The target is a bacterial cysteine-rich small domain-containing protein.

Target sequence: MDESWRDKNYSHFSHRECEFFPCHQGVDEASFNCLFCYCPLYLMGDQCGGNFTYTASGIKDCSGCTIPHRPENYGYIIQKFSKAASKQSRET

Starting minibinder sequence: GPYSRREALERVARIMVELKDNPNLSEEERRRLHIRIQEIAVEYARDRLARMPGLSPEERIESFMSDVNQIIAAGIFAGENGDMELFLNQ

Predicted structure:
Amino acid sequence: MDESWRDKNYSHFSHRECEFFPCHQGVDEASFNCLFCYCPLYLMGDQCGGNFTYTASGIKDCSGCTIPHRPENYGYIIQKFSKAASKQSRET
Amino acid sequence: GPYSRREALERVARIMVELKDNPNLSEEERRRLHIRIQEIAVEYARDRLARMPGLSPEERIESFMSDVNQIIAAGIFAGENGDMELFLNQ
């Protein structure tokens, strides 16, 4: 398991005073990352690579997803977001 | 509103630089800065929503989430890499 994220204090934090902490199950609370409380990959729809459903009204529901809250995923999330932004810019 | 998109991105990027350049900050100081990143993005998204009448409740949720997600991720990326231009014309 990659633990290099432990030396990058800027890449994660736990907001333990949040009323909803931890807002997802399946992540170690000691290292639960709140930096991406609003997941940057949300707008990729079905292409986000996460665990999601859609509500009856069509809203993407990511309550079962742990990807943004695992501190080791910081680089993956930023890189994937960056690639999506670069592609969008070239197409406009 | 309190922030243009450029201003919101710049503020988040500066906080990220501060976090990276000061690894010896206390845990409380780091937490405050991380929370401030989220506050900037939310404030920007709320201001934009106030200027967009006629959205359905679903459209308001999507617009808010879109704005917050983009400001946080783009501001962090810019702070790490010093490249604001990739995101300023989104």
């Amino acid at each position: 398991m990659d633990e290099s994220w432990r030396d990058k204090n800027y890449s994660h934090f736990s907001h333990r005073e949040c009323e909803f902490f931890p807002c997802h199950q399946g992540v170690d609370e000691a290292s639960f990352n709140c930096l991406f409380c609003y997941c940057p990959l949300y707008l990729m729809g079905d292409q986000c690579g996460g665990n999601f459903t859609y509500t009856a009204s069509g809203i993407k529901d990511c309550s079962g997803c742990t990807i943004p809250h695992r501190p080791e995923n910081y680089g993956y999330i930023i890189q994937k977001f960056s690639k999506a932004a670069s592609k969008q810019s070239r197409e406009t | 509103g309190p922030y243009s998109r450029r201003e919101a991105l710049e503020r988040v990027a500066r906080i990220m630089v501060e976090l990276k350049d000061n690894p010896n900050l206390s845990e409380e100081e780091r937490r405050r800065l991380h929370i401030r990143i989220q506050e900037i993005a939310v404030e920007y998204a709320r201001d934009r929503l106030a200027r967009m009448p006629g959205l359905s409740p679903e459209e308001r949720i999507e617009s808010f989430m879109s704005d917050v997600n983009q400001i946080i991720a783009a501001g962090i990326f810019a702070g790490e890499n010093g490249d604001m231009e990739l995101f300023l014309n989104q």

All structures and binding effects here are model predictions, so experiments might show something different.

The first step, Met65→Phe, may leave the binder about as potent at binding the target as the parent sequence, meaning the best design so far. Met65, in the binder's third helix, rests against the target's Tyr38 and Tyr42, while phenylalanine reaches only Tyr38. Methionine stays.

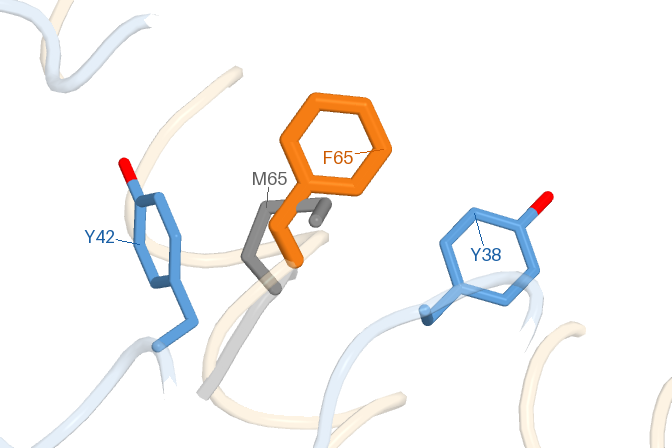
Binder Met65→Phe beside target Tyr38 and Tyr42, with the old side chain gray, the new one orange and target residues blue. Only one of the repeated predictions is pictured each time, with dashes for its possible hydrogen bonds; the text counts only contacts that most of the models share.

For Phe77→Leu, the predicted change in binding is essentially none. Further along the third helix, leucine meets the target's Ile78 and Ser82 just as phenylalanine does, suggesting that an aromatic ring is unnecessary here. The parent sequence stands.

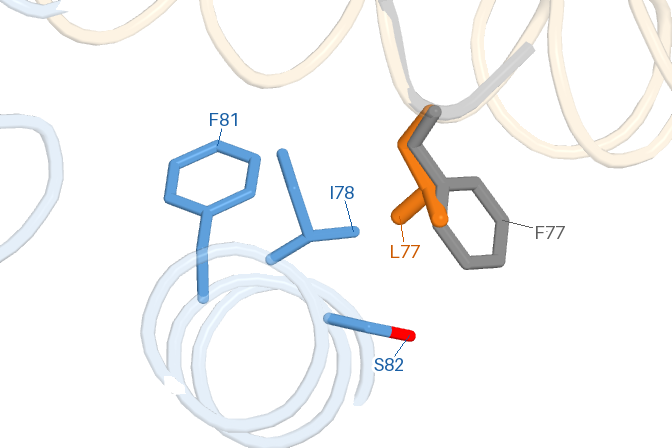
Binder Phe77→Leu with target Ile78, Phe81 and Ser82.

With Glu58→Gly/Phe64→Ile, predicted affinity stays put. Glycine gives up the glutamate's contact with target Ser57 and only grazes Ile59, while binder positions 64 and 42 lose their steady hold on target Tyr38. These losses seem tolerable, but the pair is not kept.

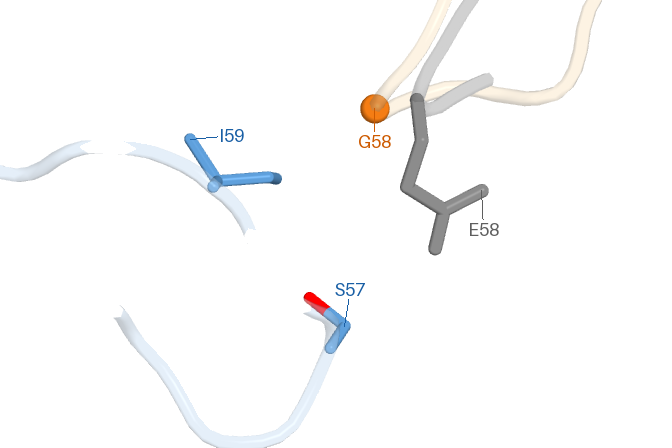
Binder Glu58→Gly near target Ser57 and Ile59.

The Phe77→His substitution is predicted to be roughly neutral for affinity. It puts a more polar ring where phenylalanine meets the target's Ile78 and Ser82. The variant cannot be placed reliably on the target, so contacts cannot explain the result, and phenylalanine remains.

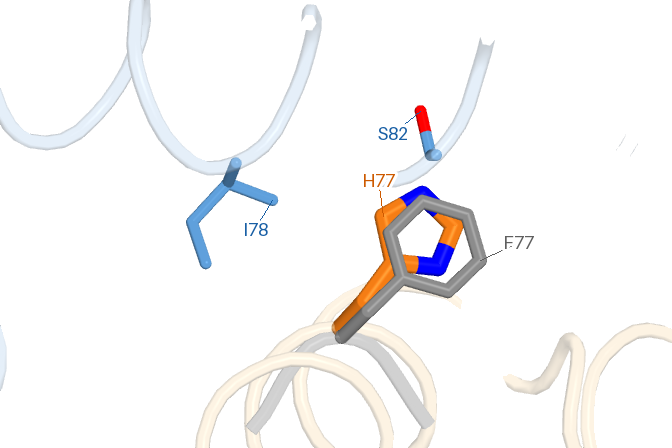
Binder Phe77→His with target Ile78 and Ser82.

Binding-wise, the Gln70→Ile/Phe77→Tyr variant is modelled as about unchanged. Isoleucine takes over the glutamine's contact with target Leu43, and tyrosine still lies against target Ile78 and Ser82. Neither substitution finds a new partner, and neither is carried forward.

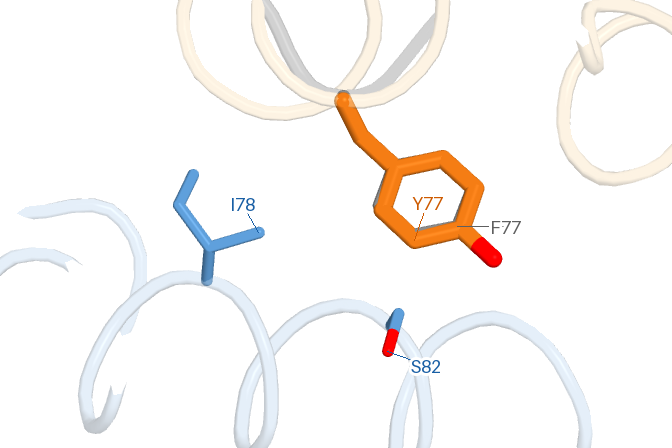
Binder Phe77→Tyr beside target Ile78 and Ser82.

The interaction between the target and the Lys20→Arg variant is expected to be largely unaffected. Both long, positively charged side chains reach from the first helix to target Tyr10. Binder Glu80 gains a hydrogen bond to that tyrosine while binder Val42 loses contact with target Tyr38, perhaps an even trade. Lysine stays.

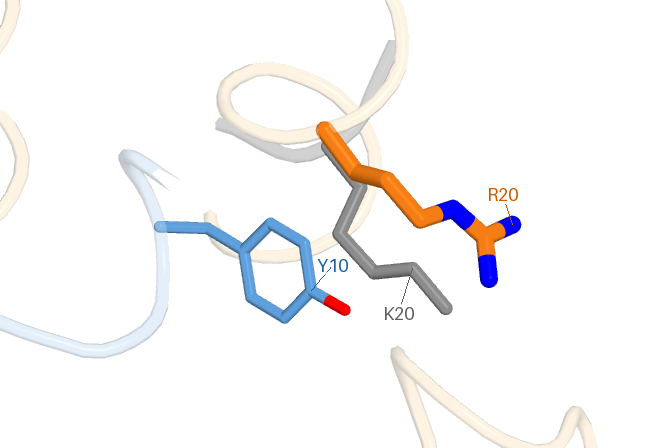
Binder Lys20→Arg next to target Tyr10.

Lys20→Ile/Ile76→Gly is predicted to render the binder less potent than the parent sequence. Lys20 lies against target Tyr10, and Ile76 against target Leu35, Tyr74 and Ile78. Glycine removes a hydrophobic side chain and tends to loosen helices, which could explain the decline. However, the variant's placement is uncertain and either substitution could be responsible. Both are dropped.

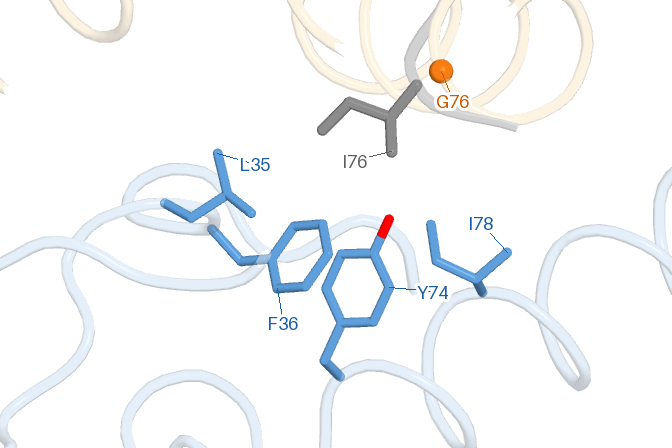
Binder Ile76→Gly, overlaid on the parent's pose, with target Leu35, Phe36, Tyr74 and Ile78.

For Ala73→Met, the computed change in binding is a large increase. Alanine, in the third helix, touches the target's Pro40 and Phe81, and methionine extends to Ile78 as well. Its long, flexible side chain probably fills hydrophobic space that a methyl group leaves empty. Elsewhere, the backbones of binder Leu19 and Asn22 gain hydrogen bonds to target Asn9, although binder Ile35 leaves target Phe13 and binder Gln38 loses its bond to the backbone of target Cys34. This variant becomes the parent sequence.

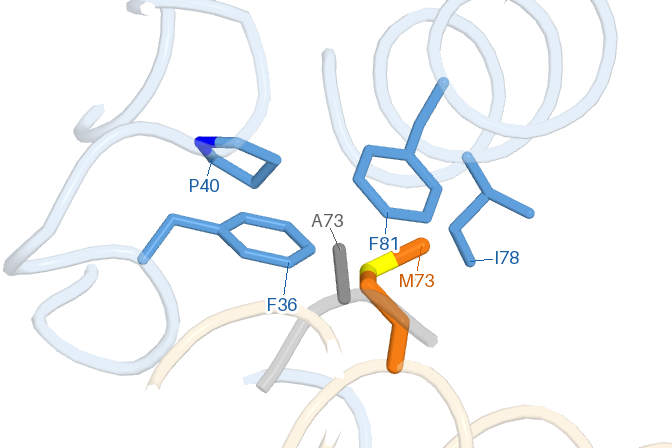
Binder Ala73→Met among target Phe36, Pro40, Ile78 and Phe81.

In the event of Gln38→Met/Met65→Arg, affinity is expected to fall sharply. Gln38, in the second helix, touches target Phe13 and hydrogen-bonds to the backbone of target Leu35. Methionine lacks that bond and lies against the target's Phe13, His15, Cys34 and Cys37. Position 65 abandons the target's Tyr38, Cys39 and Tyr42 for His24, Ser63 and a hydrogen bond to the Cys23 backbone. The whole binder sits differently, possibly because of the lost bond, a charge unsuited to a largely nonpolar patch, or both. The pair is discarded.

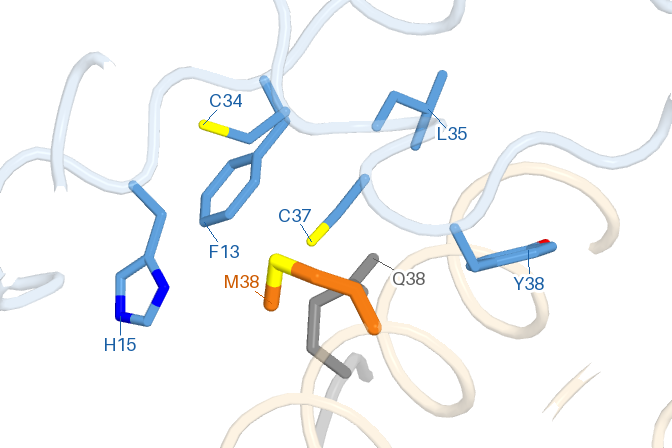
Binder Gln38→Met with target Phe13, His15, Cys34, Leu35, Cys37 and Tyr38.

The Met16→Leu substitution reduces predicted affinity for the target. Methionine, in the first helix, presses against target Tyr10, whereas leucine only brushes it, and binder Leu19 also loses its packing against target Asn9. The shorter, branched side chain seems to lack the reach, and methionine is retained.

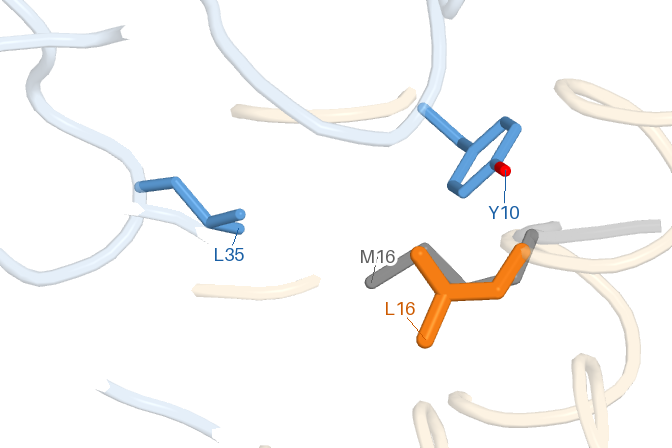
Binder Met16→Leu near target Tyr10 and Leu35.

Binding-wise, the Met65→Phe variant of the current parent sequence is modelled as improved. Both side chains contact the target's Tyr38, Cys39 and Tyr42, while binder Asn69 trades a hydrogen bond to the backbone of target Cys39 for contact with target Phe81. The same substitution is neutral in the first step, where the ring meets only Tyr38, so Met73 may seat the helix in a way that suits it better. Phe65 is carried forward.

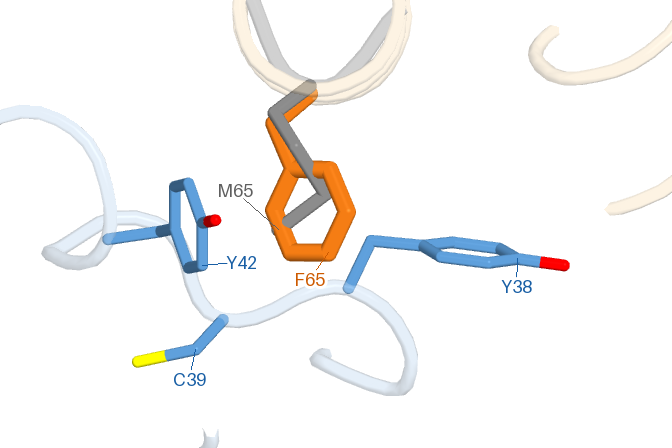
Binder Met65→Phe beside target Tyr38, Cys39 and Tyr42.

The predicted interaction between the target and the Glu58→Gly/Gly79→Ala variant benefits. Position 58 only skims the target before and after. At position 79, alanine's methyl group turns a glancing touch on target Tyr10 into steady packing and may also stabilize the third helix, though binder Ile76 loses contact with target Leu35. That is a plausible explanation, but this step does not separate the two substitutions. Both join the parent sequence.

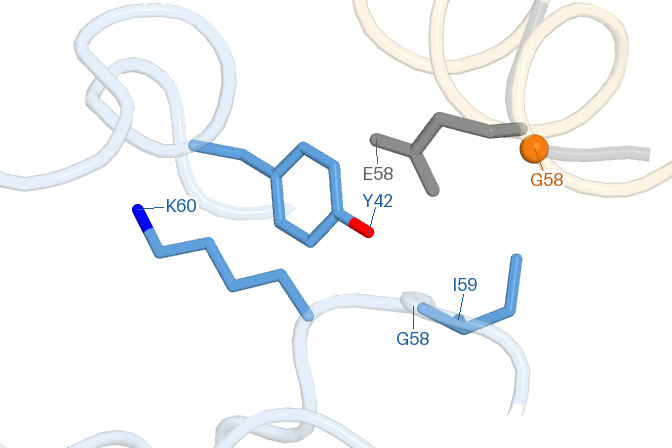
Binder Glu58→Gly near the target's Tyr42, Gly58, Ile59 and Lys60.

Lys20→Arg, tried in this new setting, is predicted to leave the binder about equally potent. Arginine again leans on target Tyr10 as lysine does, consistent with their similar reach and shared charge. The parent sequence keeps lysine.

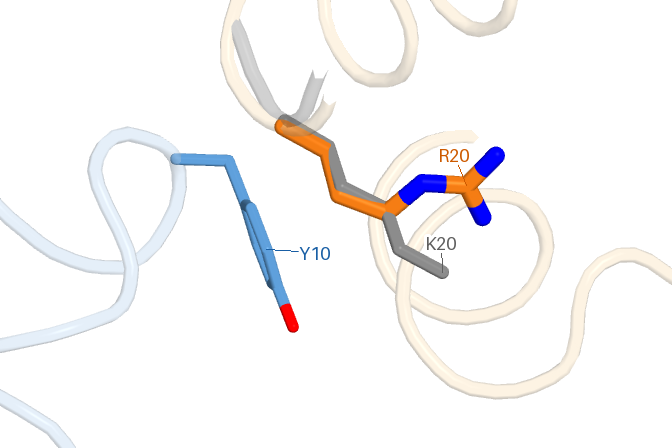
Binder Lys20→Arg alongside target Tyr10.

For Lys20→Met, the modelled change in binding is a decrease. Methionine still touches target Tyr10, but the backbones of binder Leu19 and Asn22 lose their hydrogen bonds to target Asn9. Since arginine is tolerated, a positive tip may matter as well as length. The substitution is set aside.

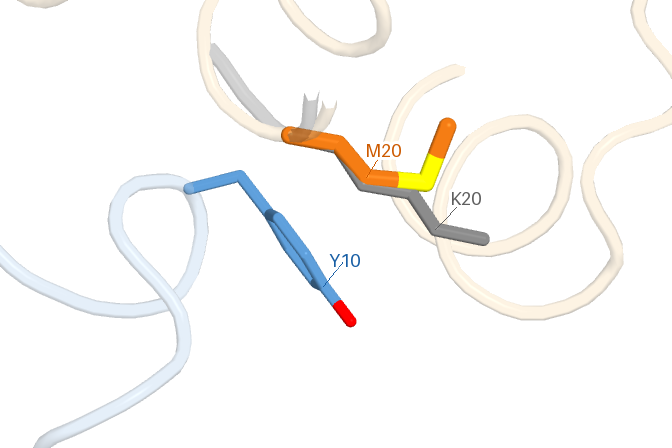
Binder Lys20→Met next to target Tyr10.

With Leu19→Ile, affinity is expected to hold steady. Isoleucine preserves the packing against target Asn9 and Tyr10, along with the hydrogen bond from its backbone to Asn9. Binder Asn22 loses its own bond to that residue at little apparent cost. Leucine stays.

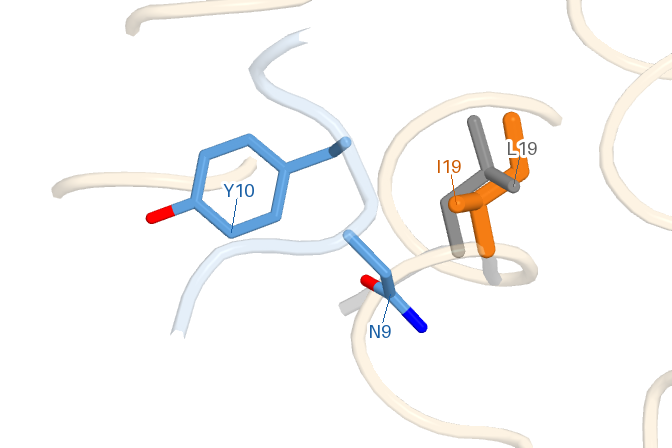
Binder Leu19→Ile with target Asn9 and Tyr10.

The Lys20→Ile/Ala79→Thr double substitution greatly reduces computed affinity. Both original residues contact target Tyr10, and both replacements branch close to the backbone, which may crowd that ring or strain their helices. With no reliable placement for the variant, this remains a guess, and the blame cannot be divided. Neither is kept.

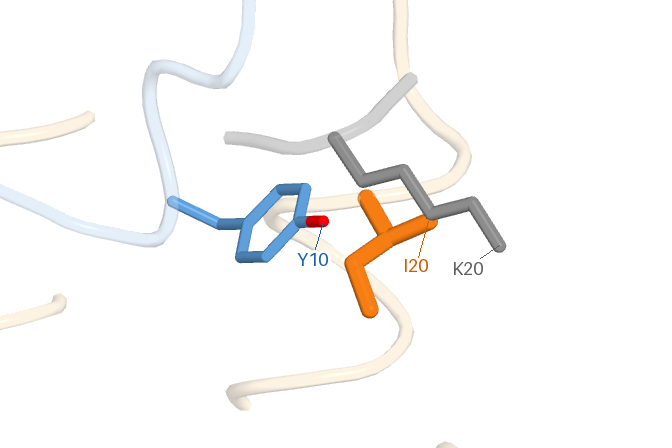
Binder Lys20→Ile beside target Tyr10.

Binding-wise, the Gln38→Ile variant is predicted to be impaired. Isoleucine touches target Phe13 and Leu35, but cannot make glutamine's hydrogen bond to the Leu35 backbone. Binder Ile35 and Ile72 gain contacts with target Phe13 and Leu35, respectively, yet the added packing apparently fails to replace that bond. Glutamine remains.

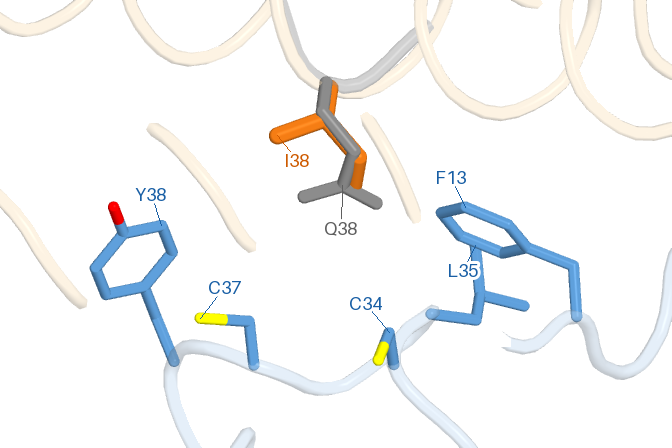
Binder Gln38→Ile with target Phe13, Cys34, Leu35, Cys37 and Tyr38.

The best design overall carries Glu58→Gly/Met65→Phe/Ala73→Met/Gly79→Ala. It is predicted to bind far better than the starting design, and its interface is modelled with confidence.

Final sequence: GPYSRREALERVARIMVELKDNPNLSEEERRRLHIRIQEIAVEYARDRLARMPGLSPGERIESFFSDVNQIIMAGIFAAENGDMELFLNQ

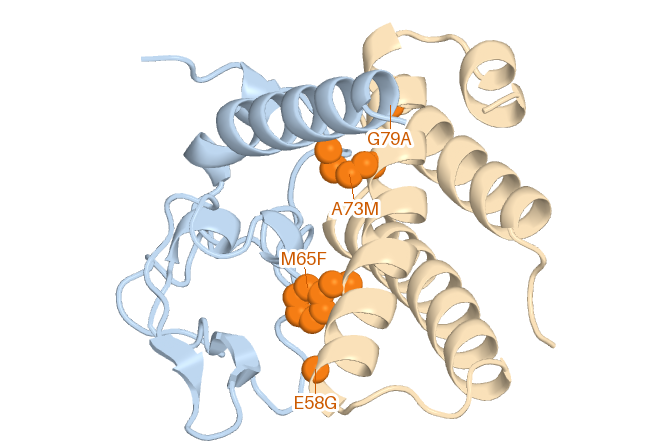
The whole final complex, with the target pale blue, the binder pale orange and side chains that differ from the start as orange spheres.

Against this target, the predictions favor a binder whose third helix presents a well-filled hydrophobic face. The largest gain comes from a long, flexible methionine at position 73, which ends up among the target's Phe36, Pro40, Ile78 and Phe81, with binder Ile76 packing alongside. With that methionine present, phenylalanine is preferred at position 65, against target Tyr38, Cys39 and Tyr42. Binder positions 58 and 77 appear to be forgiving.

Around target Tyr10, the favored binder residues are a far-reaching methionine at 16, leucine or isoleucine at 19, and lysine or arginine at 20. A small alanine at 79 also fits there, though it is tested only together with Gly58. At position 38, the predictions favor glutamine, whose amide can hydrogen-bond to the target's backbone.

They argue against shortening Met16 to leucine and against making Lys20 or Gln38 hydrophobic. Arginine at 65, glycine at 76 and threonine at 79 also look best avoided, with less certainty because each appears only alongside a second substitution.